Nanobody designs against a gammaproteobacterial superoxide dismutase

Target, superoxide dismutase from Gammaproteobacteria: MKIFAISYRPPGTTEAAKEPQKIPEAYRAWELYKSGVFREMHWRADGKPGVVLVLECDTVDQAHEALNSLPMVIGGTLAFDVIPVGPYDHFDRLFREEFLG

Starting nanobody, numbered sequentially along the chain: QVQLQESGGGLVQPGGSLRLSCAASGSDISIASIGWYRQAPGKQREPVAISYSNGSISYAEPVKGRFTISRDNAQNKVYLQMNSLKPEDTAVYYCWLSEVGTPRGSWGQGTQVTVSS

Predicted complex (target, then binder):
């Protein structure tokens, strides 16, 4: 299943607390990318700090396991809203015989 | 098949210490990430400490300065030294291992730690 994970900063997080975690974070994120769990990783461009991740997992629990193994999540300087998604299928309504005819 | 066996849990008074041990088989921990999670009653399982395959270590904020993770790669074991234990540390502690390139980690059966008067 495809899962979007949108990062946010837990209350009380400082840049000083995040700095020593940056290299370990990149290393663990690279491992998760190699495993196929992290499919895409994007910096936010809407003026807020953080990332948007696209994960491929069998279950939501697998997504949480992966995210919870990140150094910054363990250290409390990063958290994620986890949003499992499915295909948008409402366009088929436009091509059903009852609407065409 | 990766197997993980925890030991060293028990009942201890606040301020006491325990040392958890996890023996791994079916995987070489020297090239894996290995660590500890815990689950308190009524709570979700949360990470406590992870020793990553590149040698870096992460600790959850509530345990920093009190808990120390270490490896014995020759015996294929990981340890969690837990000092200055608090009632809030009461949980089942699970060993966790993630081989590079695998989509899922492996879990042990868990060992109970109870911090109470």
């Amino acid at each position: 299943m495809k899962i979007f994970a949108i990062s946010y900063r837990p209350p009380g997080t400082t840049e000083a607390a995040k700095e020593p975690q940056k290299i370990p974070e990149a290393y663990r994120a690279w491992e998760l990318y190699k495993s196929g769990v992290f499919r895409e990783m994007h910096w936010r461009a809407d003026g807020k700090p953080g990332v948007v991740l696209v994960l491929e997992c069998d279950t939501v629990d697998q997504a949480h396991e992966a995210l919870n193994s990140l150094p910054m999540v363990i250290g409390g300087t990063l958290a994620f809203d986890v949003i499992p998604v499915g295909p948008y299928d409402h366009f088929d309504r436009l091509f059903r015989e009852e609407f065409l005819g | 098949q990766v197997q993980l066996q925890e030991s060293g849990g028990g009942l201890v008074q606040p301020g006491g210490s325990l040392r958890l041990s996890c023996a791994a088989s079916g995987s070489d921990i020297s090239i894996a990430s290995i660590g500890w999670y815990r689950q308190a009653p009524g709570k979700q399982r949360e990470p406590v400490a992870i020793s990553y395959s590149n040698g870096s270590i992460s600790y959850a904020e509530p345990v920093k300065g009190r808990f120390t993770i270490s490896r014995d790669n020759a015996q294929n074991k990981v340890y969690l030294q837990m000092n200055s234990l608090k009632p809030e540390d009461t949980a089942v502690y699970y060993c966790w291992l993630s081989e590079v390139g695998t989509p899922r980690g492996s879990w042990g059966q868990g060992t109970q730690v109870t911090v109470s008067s």

All structures and outcomes here are computed predictions, and none has been tested in the laboratory.

1. The first mutant carries S56Y in the binder's CDR2, where the serine lies against P24 in a target helix. Predicted affinity is higher. The tyrosine keeps P24 and also reaches target P71, and covering these nonpolar proline rings probably accounts for the gain. Elsewhere, binder R104 comes against target D58, while binder S53 loses its hydrogen bond to target Y27 and binder S58 moves off P71. This mutant becomes the current lead.

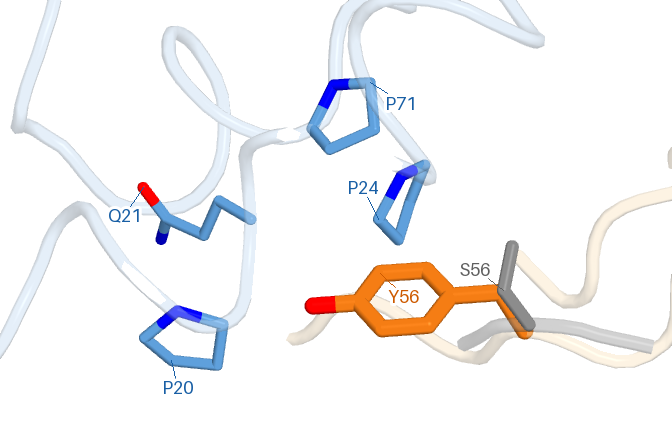
S56Y with target P20, Q21, P24 and P71, showing the old side chain in gray, the new one in orange and the target's residues in blue. These views use one predicted model apiece and draw its polar contacts as dashes; a bond that most other predictions lack is treated as absent in the text.

2. Y52W replaces a CDR2 tyrosine that rests on target R28 and P71 and hydrogen-bonds to the backbone of target S69. The substitution is predicted to be strongly deleterious, and the nanobody can no longer be placed reliably. Tryptophan is still aromatic, but it is wider and lacks the hydroxyl, which suggests that the site depends on tyrosine's particular shape and hydrogen bonding.

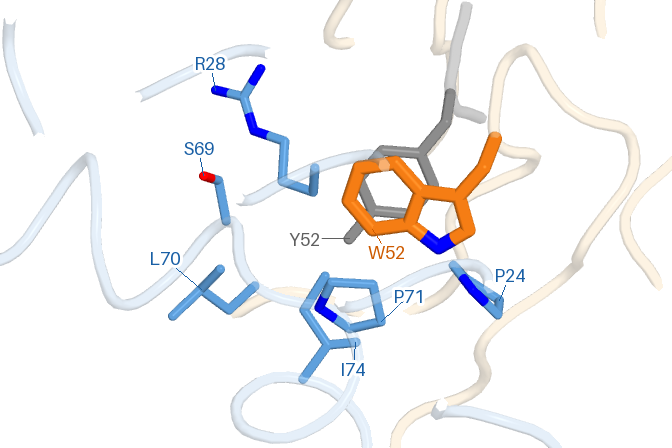
Y52W beside target R28, S69, P71 and I74.

3. S58L changes a CDR2 serine that sits against target I74. The mutant is expected to be a much weaker binder, with no well-defined complex. Leucine next to isoleucine is a chemically reasonable pairing, so the likelier difficulty is a lack of room for the larger side chain.

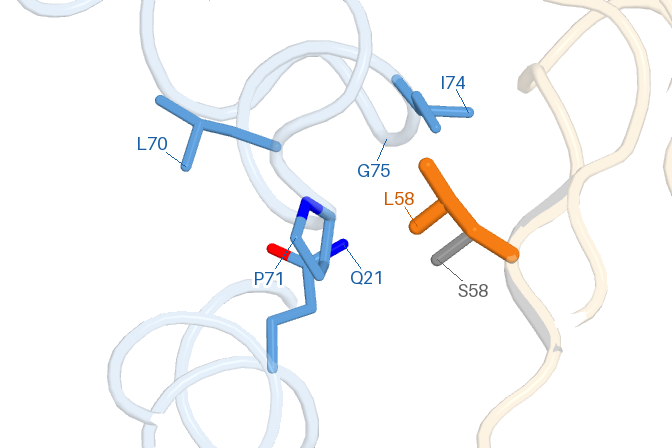
S58L, overlaid on the current lead's pose, with target P71, I74 and G75.

4. V100K alters a CDR3 valine that only grazes target E31 and K34. Predicted affinity is lower. The lysine brushes target Y27 and E31 without forming a salt bridge, while binder P103 loses its backbone hydrogen bond to target Q62 and binder R104 no longer packs against target D58. The new charge seems to earn nothing, and it may shift the rest of the loop.

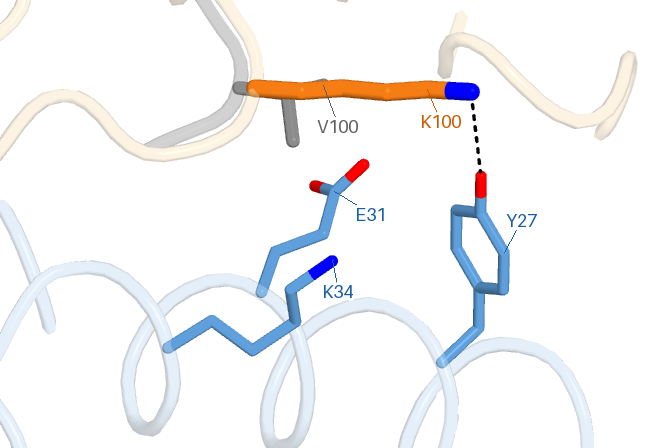
V100K near target Y27, E31 and K34.

5. This mutant combines N54D and Y56S in CDR2 with T102K and R104P in CDR3. In the current lead, N54 touches target Y27, Y56 covers target P24 and P71, and T102 skims target S35. R104 forms a salt bridge with target D58 and a hydrogen bond with target Q62. The modelled interface deteriorates sharply, leaving no dependable binding mode. Reversing the tyrosine substitution and removing the arginine's charge are both plausible causes, but their effects cannot be separated.

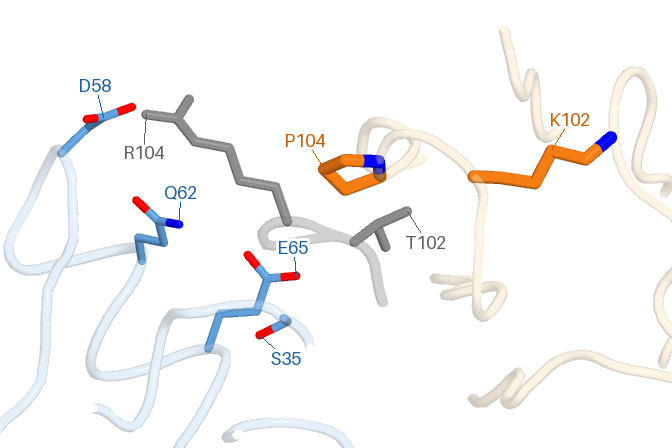
R104P and T102K, superimposed on the current lead's pose, with target S35, D58, Q62 and E65.

6. Y52R, S53R and S58Y in CDR2 come with G101N in CDR3. Binder Y52 contacts target R28, S69 and P71, S53 hydrogen-bonds to target E31, S58 meets target I74, and G101 lightly touches target K34 and S35. Predicted affinity is far lower, and the placement is uncertain. An arginine at 53 could in principle pair with the glutamate, but the mutant also puts positive charge beside target R28 and bulk at 58, where leucine fared poorly.

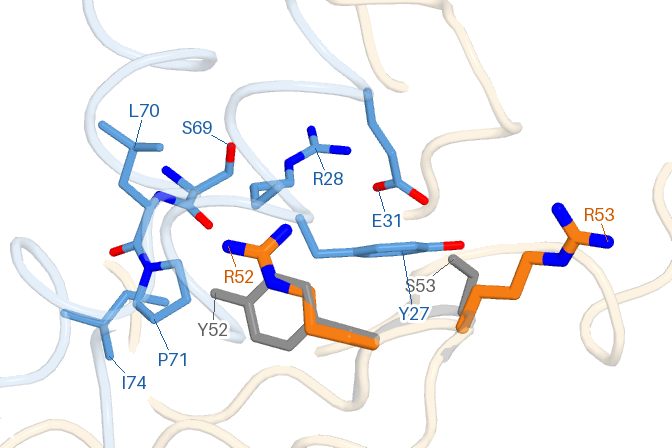
Y52R and S53R, laid onto the current lead's pose, with target Y27, R28, E31, S69 and P71.

7. Next come Y52L, S53H, S58T and V100D. They replace the binder's tyrosine between target R28 and P71, the serines facing target E31 and I74, and the valine near target E31 and K34. The set is predicted to be highly deleterious and yields no trustworthy complex. Leucine cannot supply the tyrosine's hydrogen bond, and the aspartate may repel target E31, though neither explanation is tested alone.

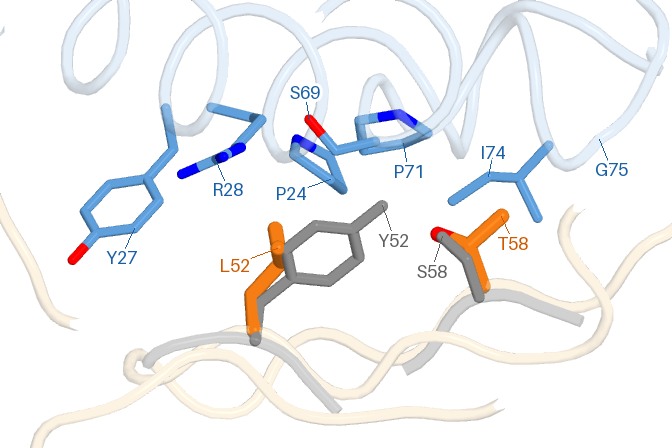
Y52L and S58T with target R28, S69, P71 and I74.

8. S53E and S98R change binder serines that hydrogen-bond to the same target helix, S53 from CDR2 to E31 and S98 from CDR3 to R28. A much weaker binder is expected, and the nanobody finds no settled position. Each substitution faces a target residue of its own charge, glutamate against glutamate and arginine against arginine, so repulsion is a likely cause.

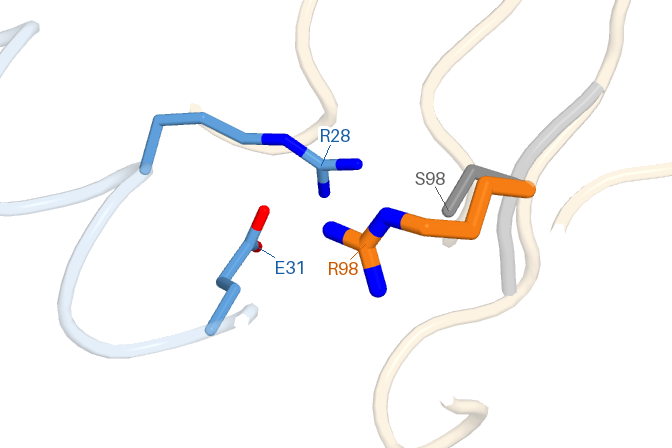
S98R, overlaid on the current lead's pose, with target R28 and E31.

9. Y52R, S53F, Y59R and S98Q are made together. Binder Y52 bonds to the backbone of target S69 and lies on R28 and P71, S53 and S98 bond to target E31 and R28 respectively, and Y59 grazes target I74 and G75. Predicted affinity falls steeply, with no reliable structure to inspect. Losing Y52 could be enough, and phenylalanine at 53 also cannot replace the serine's hydrogen bond.

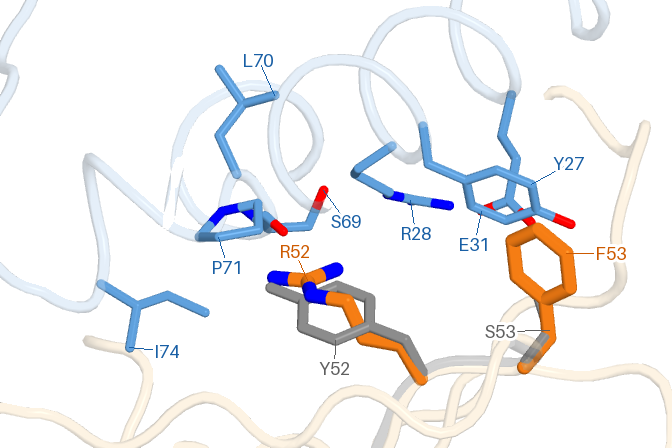
Y52R and S53F, placed on the current lead's pose, with target Y27, R28, E31, S69 and P71.

10. Y52V accompanies G101I, P103S and G105M in CDR3. Besides Y52's contacts with target R28, S69 and P71, these positions provide a light touch from G101 on target K34 and S35, and backbone hydrogen bonds from P103 to target Q62 and from G105 to target E65. The modelled interface deteriorates severely, and the binding mode is unresolved. Valine is probably too short to fill the tyrosine's place, and replacing glycines and a proline may also reshape CDR3.

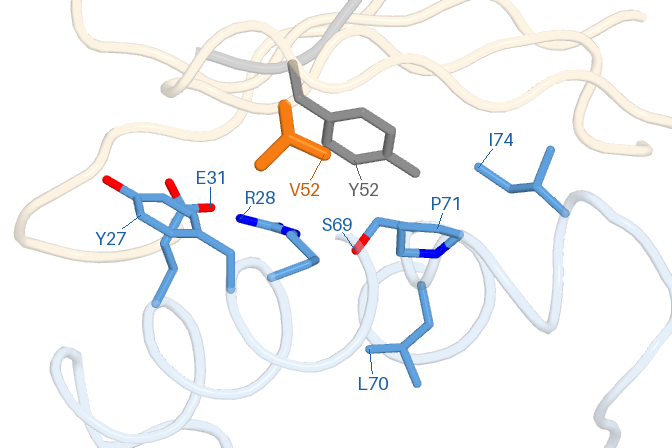
Y52V among target R28, S69, L70, P71 and I74.

11. S33N in CDR1 is paired with T102K in CDR3. Both original residues make only marginal contact, S33 with target E31 and T102 with target S35. The pair is predicted to be beneficial. N33 now hydrogen-bonds to target E31, plausibly because its amide reaches farther than the serine hydroxyl, while K102 still only skims S35. Binder V100 settles against target E31, and binder N54 eases away from target Y27. The contacts point toward N33, although it is not tested separately. Both substitutions enter the current lead.

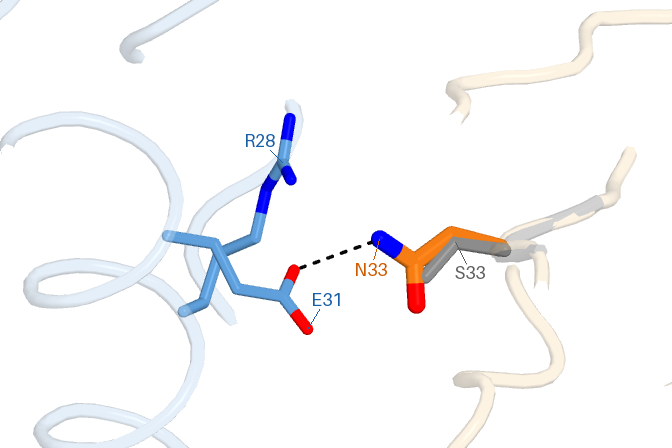
S33N beside target R28 and E31.

12. This mutant has I31E in CDR1, N54I and S58G in CDR2, and G105S in CDR3. Binder I31 has no lasting target contact, N54 grazes target Y27, S58 rests on target I74, and the backbone of G105 bonds to target E65. The modelled interface improves. I54 lies against target P24 and Y27, a nonpolar surface that should suit isoleucine, and G58 only brushes I74. S105 hydrogen-bonds to E65, and binder framework Y37 now packs against that residue and bonds to its backbone. The binder's new E31 makes no stable contact. Binder P103 loses its bond to target Q62, and R104 stops packing there. The added nonpolar burial and the contacts around E65 may outweigh these losses, but no single substitution can be credited. All four are carried forward in the current lead.

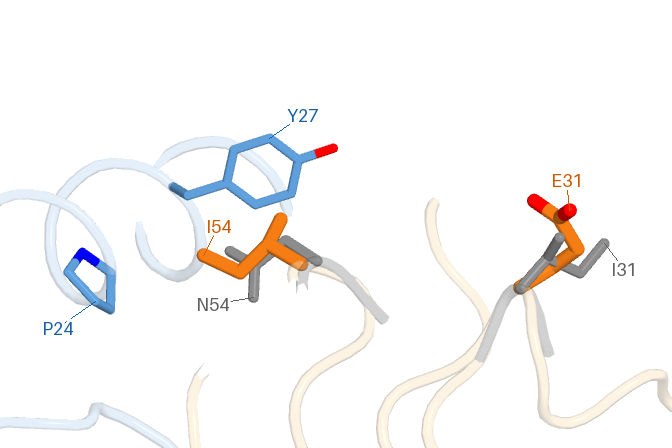
Binder substitutions N54I and I31E, shown with target P24 and Y27.

13. I50M, Y52G, I54F and Y56N all fall in CDR2. Binder I50 contacts target S69 and I74, Y52 contacts R28, S69 and P71, I54 contacts P24 and Y27, and Y56 contacts P24 and P71. Predicted affinity is much lower, and no credible complex emerges. Removing both tyrosine rings probably uncovers target P71, a loss that the larger residue at 54 would be unlikely to offset.

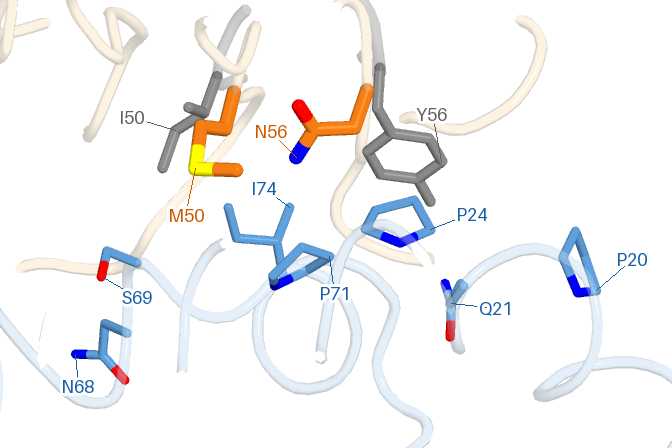
Y56N and I50M with target P24, S69, P71 and I74.

14. G101S and S105D modify CDR3, where G101 barely reaches target S35 and S105 hydrogen-bonds to target E65. The mutant is expected to be a weaker binder. S101 makes only glancing contact with target E31, K34 and S35, while D105 leaves E65 and merely grazes target R28. Binder W96 loses both its hydrogen bond and its packing with E65, and binder Y37 loses its packing there too. This pattern suggests that repulsion between the aspartate and E65 disturbs the surrounding contacts.

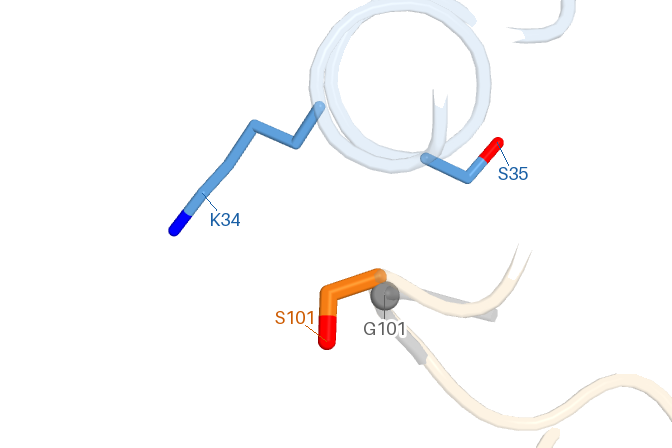
G101S next to target K34 and S35.

15. Y52K and Y59W replace CDR2 tyrosines, the first seated against target R28, S69 and P71 and the second just touching target I74 and G75. The combination is predicted to be strongly deleterious, and the nanobody's position is poorly defined. Y52K is the likelier cause, since it exchanges a well-seated ring for a flexible positive side chain beside R28, but Y59W may contribute.

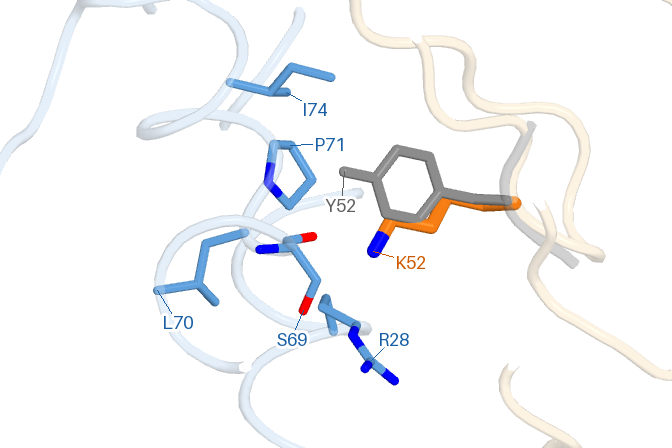
Y52K, superimposed on the current lead's pose, with target R28, S69, P71 and I74.

16. N33L in CDR1 is combined with W96F, G101E and R104P in CDR3. Binder N33 hydrogen-bonds to target E31, W96 bonds to target E65 and packs against E65 and S69, G101 skims target S35, and R104 forms a salt bridge with target D58. The modelled interface deteriorates greatly. L33 lies against target R28, F96 has no persistent contact, and P104 only grazes target Q62. Binder Y37 lets go of E65, and binder S53 loses its bond to target E31. A new salt bridge from E101 to target K34 and packing of binder P103 on target V37 do not compensate. The likely reason is that leucine, phenylalanine and proline all lack the side-chain donors that engaged the target's acidic residues.

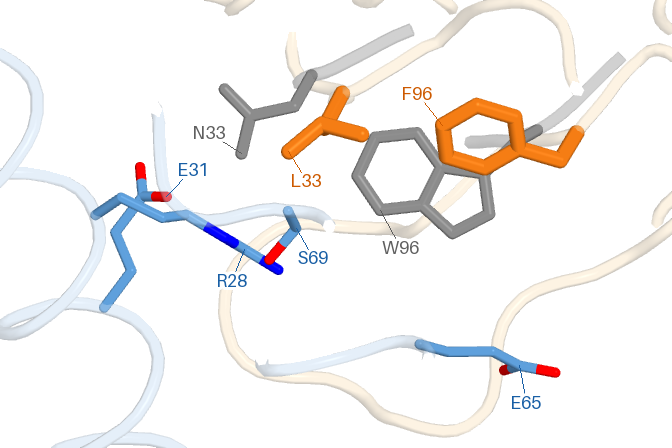
N33L and W96F with target R28, E31, E65 and S69.

17. Y59F in CDR2 joins S98R, P103R and S105Y in CDR3. Binder Y59 lightly touches target I74 and G75, and P103 does the same with target S35 and V37. S98 and S105 hydrogen-bond to target R28 and E65 respectively. Predicted affinity is far lower, with no convincing binding mode. As in mutant 8, an arginine at 98 would face R28, and tyrosine may be too large for position 105.

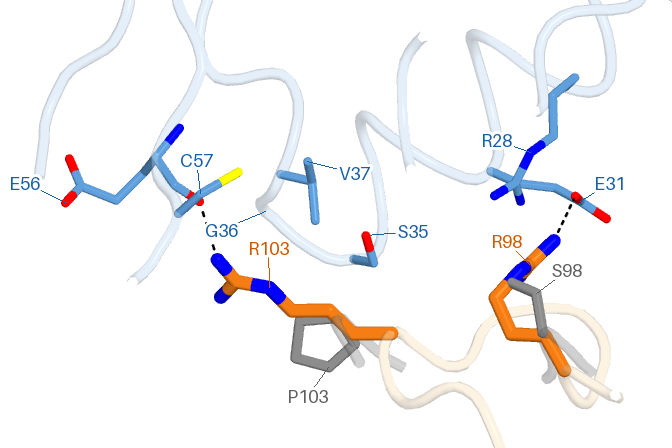
P103R and S98R with target R28, E31, S35 and V37.

18. S53T, I54V, Y56D and G58D rework CDR2. Binder S53 bonds to target E31, I54 covers target P24 and Y27, Y56 covers target P24 and P71, and G58 brushes target I74. The mutant is expected to be a much weaker binder and cannot be positioned reliably. The first two substitutions are conservative, so suspicion falls mainly on the aspartates, which would bring charge against a nonpolar surface.

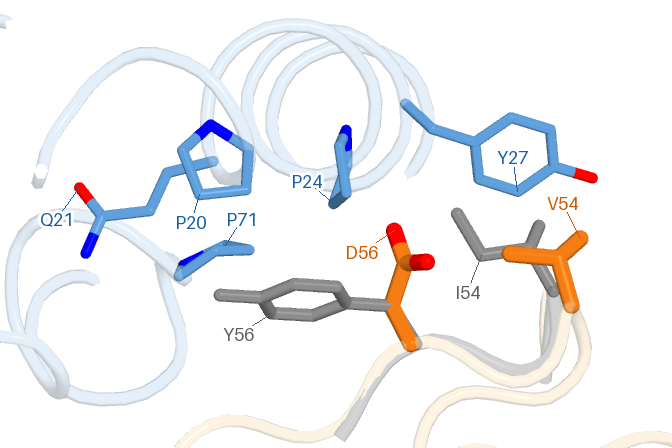
I54V and Y56D, overlaid on the current lead's pose, with target P24, Y27 and P71.

The best design overall is mutant 12, which carries I31E, S33N, N54I, S56Y, S58G, T102K and G105S. Its predicted affinity is much higher than that of the starting nanobody, and its interface is modelled with confidence.

Final sequence: QVQLQESGGGLVQPGGSLRLSCAASGSDISEANIGWYRQAPGKQREPVAISYSIGYIGYAEPVKGRFTISRDNAQNKVYLQMNSLKPEDTAVYYCWLSEVGKPRSSWGQGTQVTVSS

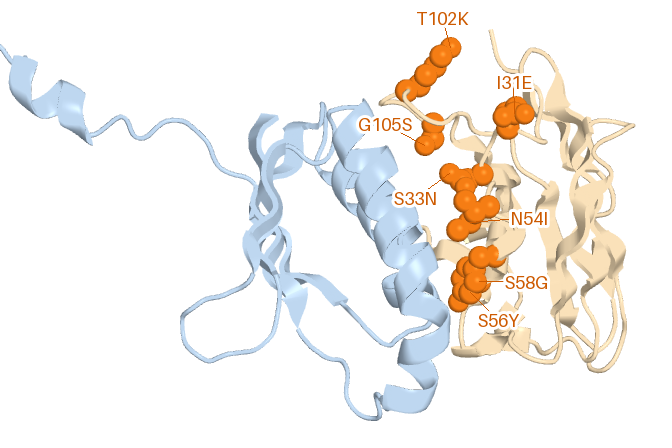
The whole final complex, with the target in pale blue, the binder in pale orange and the side chains that differ from the start as orange spheres.

The predictions favor a binder that covers the target's P24, Y27, P71 and I74 with nonpolar and aromatic side chains: framework P47 and CDR2 I50, Y52, I54 and Y56. Tyrosine at 56 is the only gain shown in isolation. Y52 appears especially hard to replace, as every mutant lacking it fares far worse, although only tryptophan is tested alone. Position 58 appears to need a very small residue, serine or glycine.

The target's charged residues are best met, in these models, mostly by neutral hydrogen-bonding side chains. Binder N33 and S53 engage target E31, with V100 packed alongside, and binder S98 engages target R28. Binder Y37, W96, S105 and W107 gather around target E65, while binder R104 supplies a salt bridge to target D58. The predictions argue against bulk at 58, lysine at 100, charge on the nonpolar patch and loss of the donors at 33, 96 and 104. They also disfavor like charges facing target R28, E31 or E65. Apart from the single substitutions at 52, 56, 58 and 100, these preferences are inferred from combined changes and modelled contacts.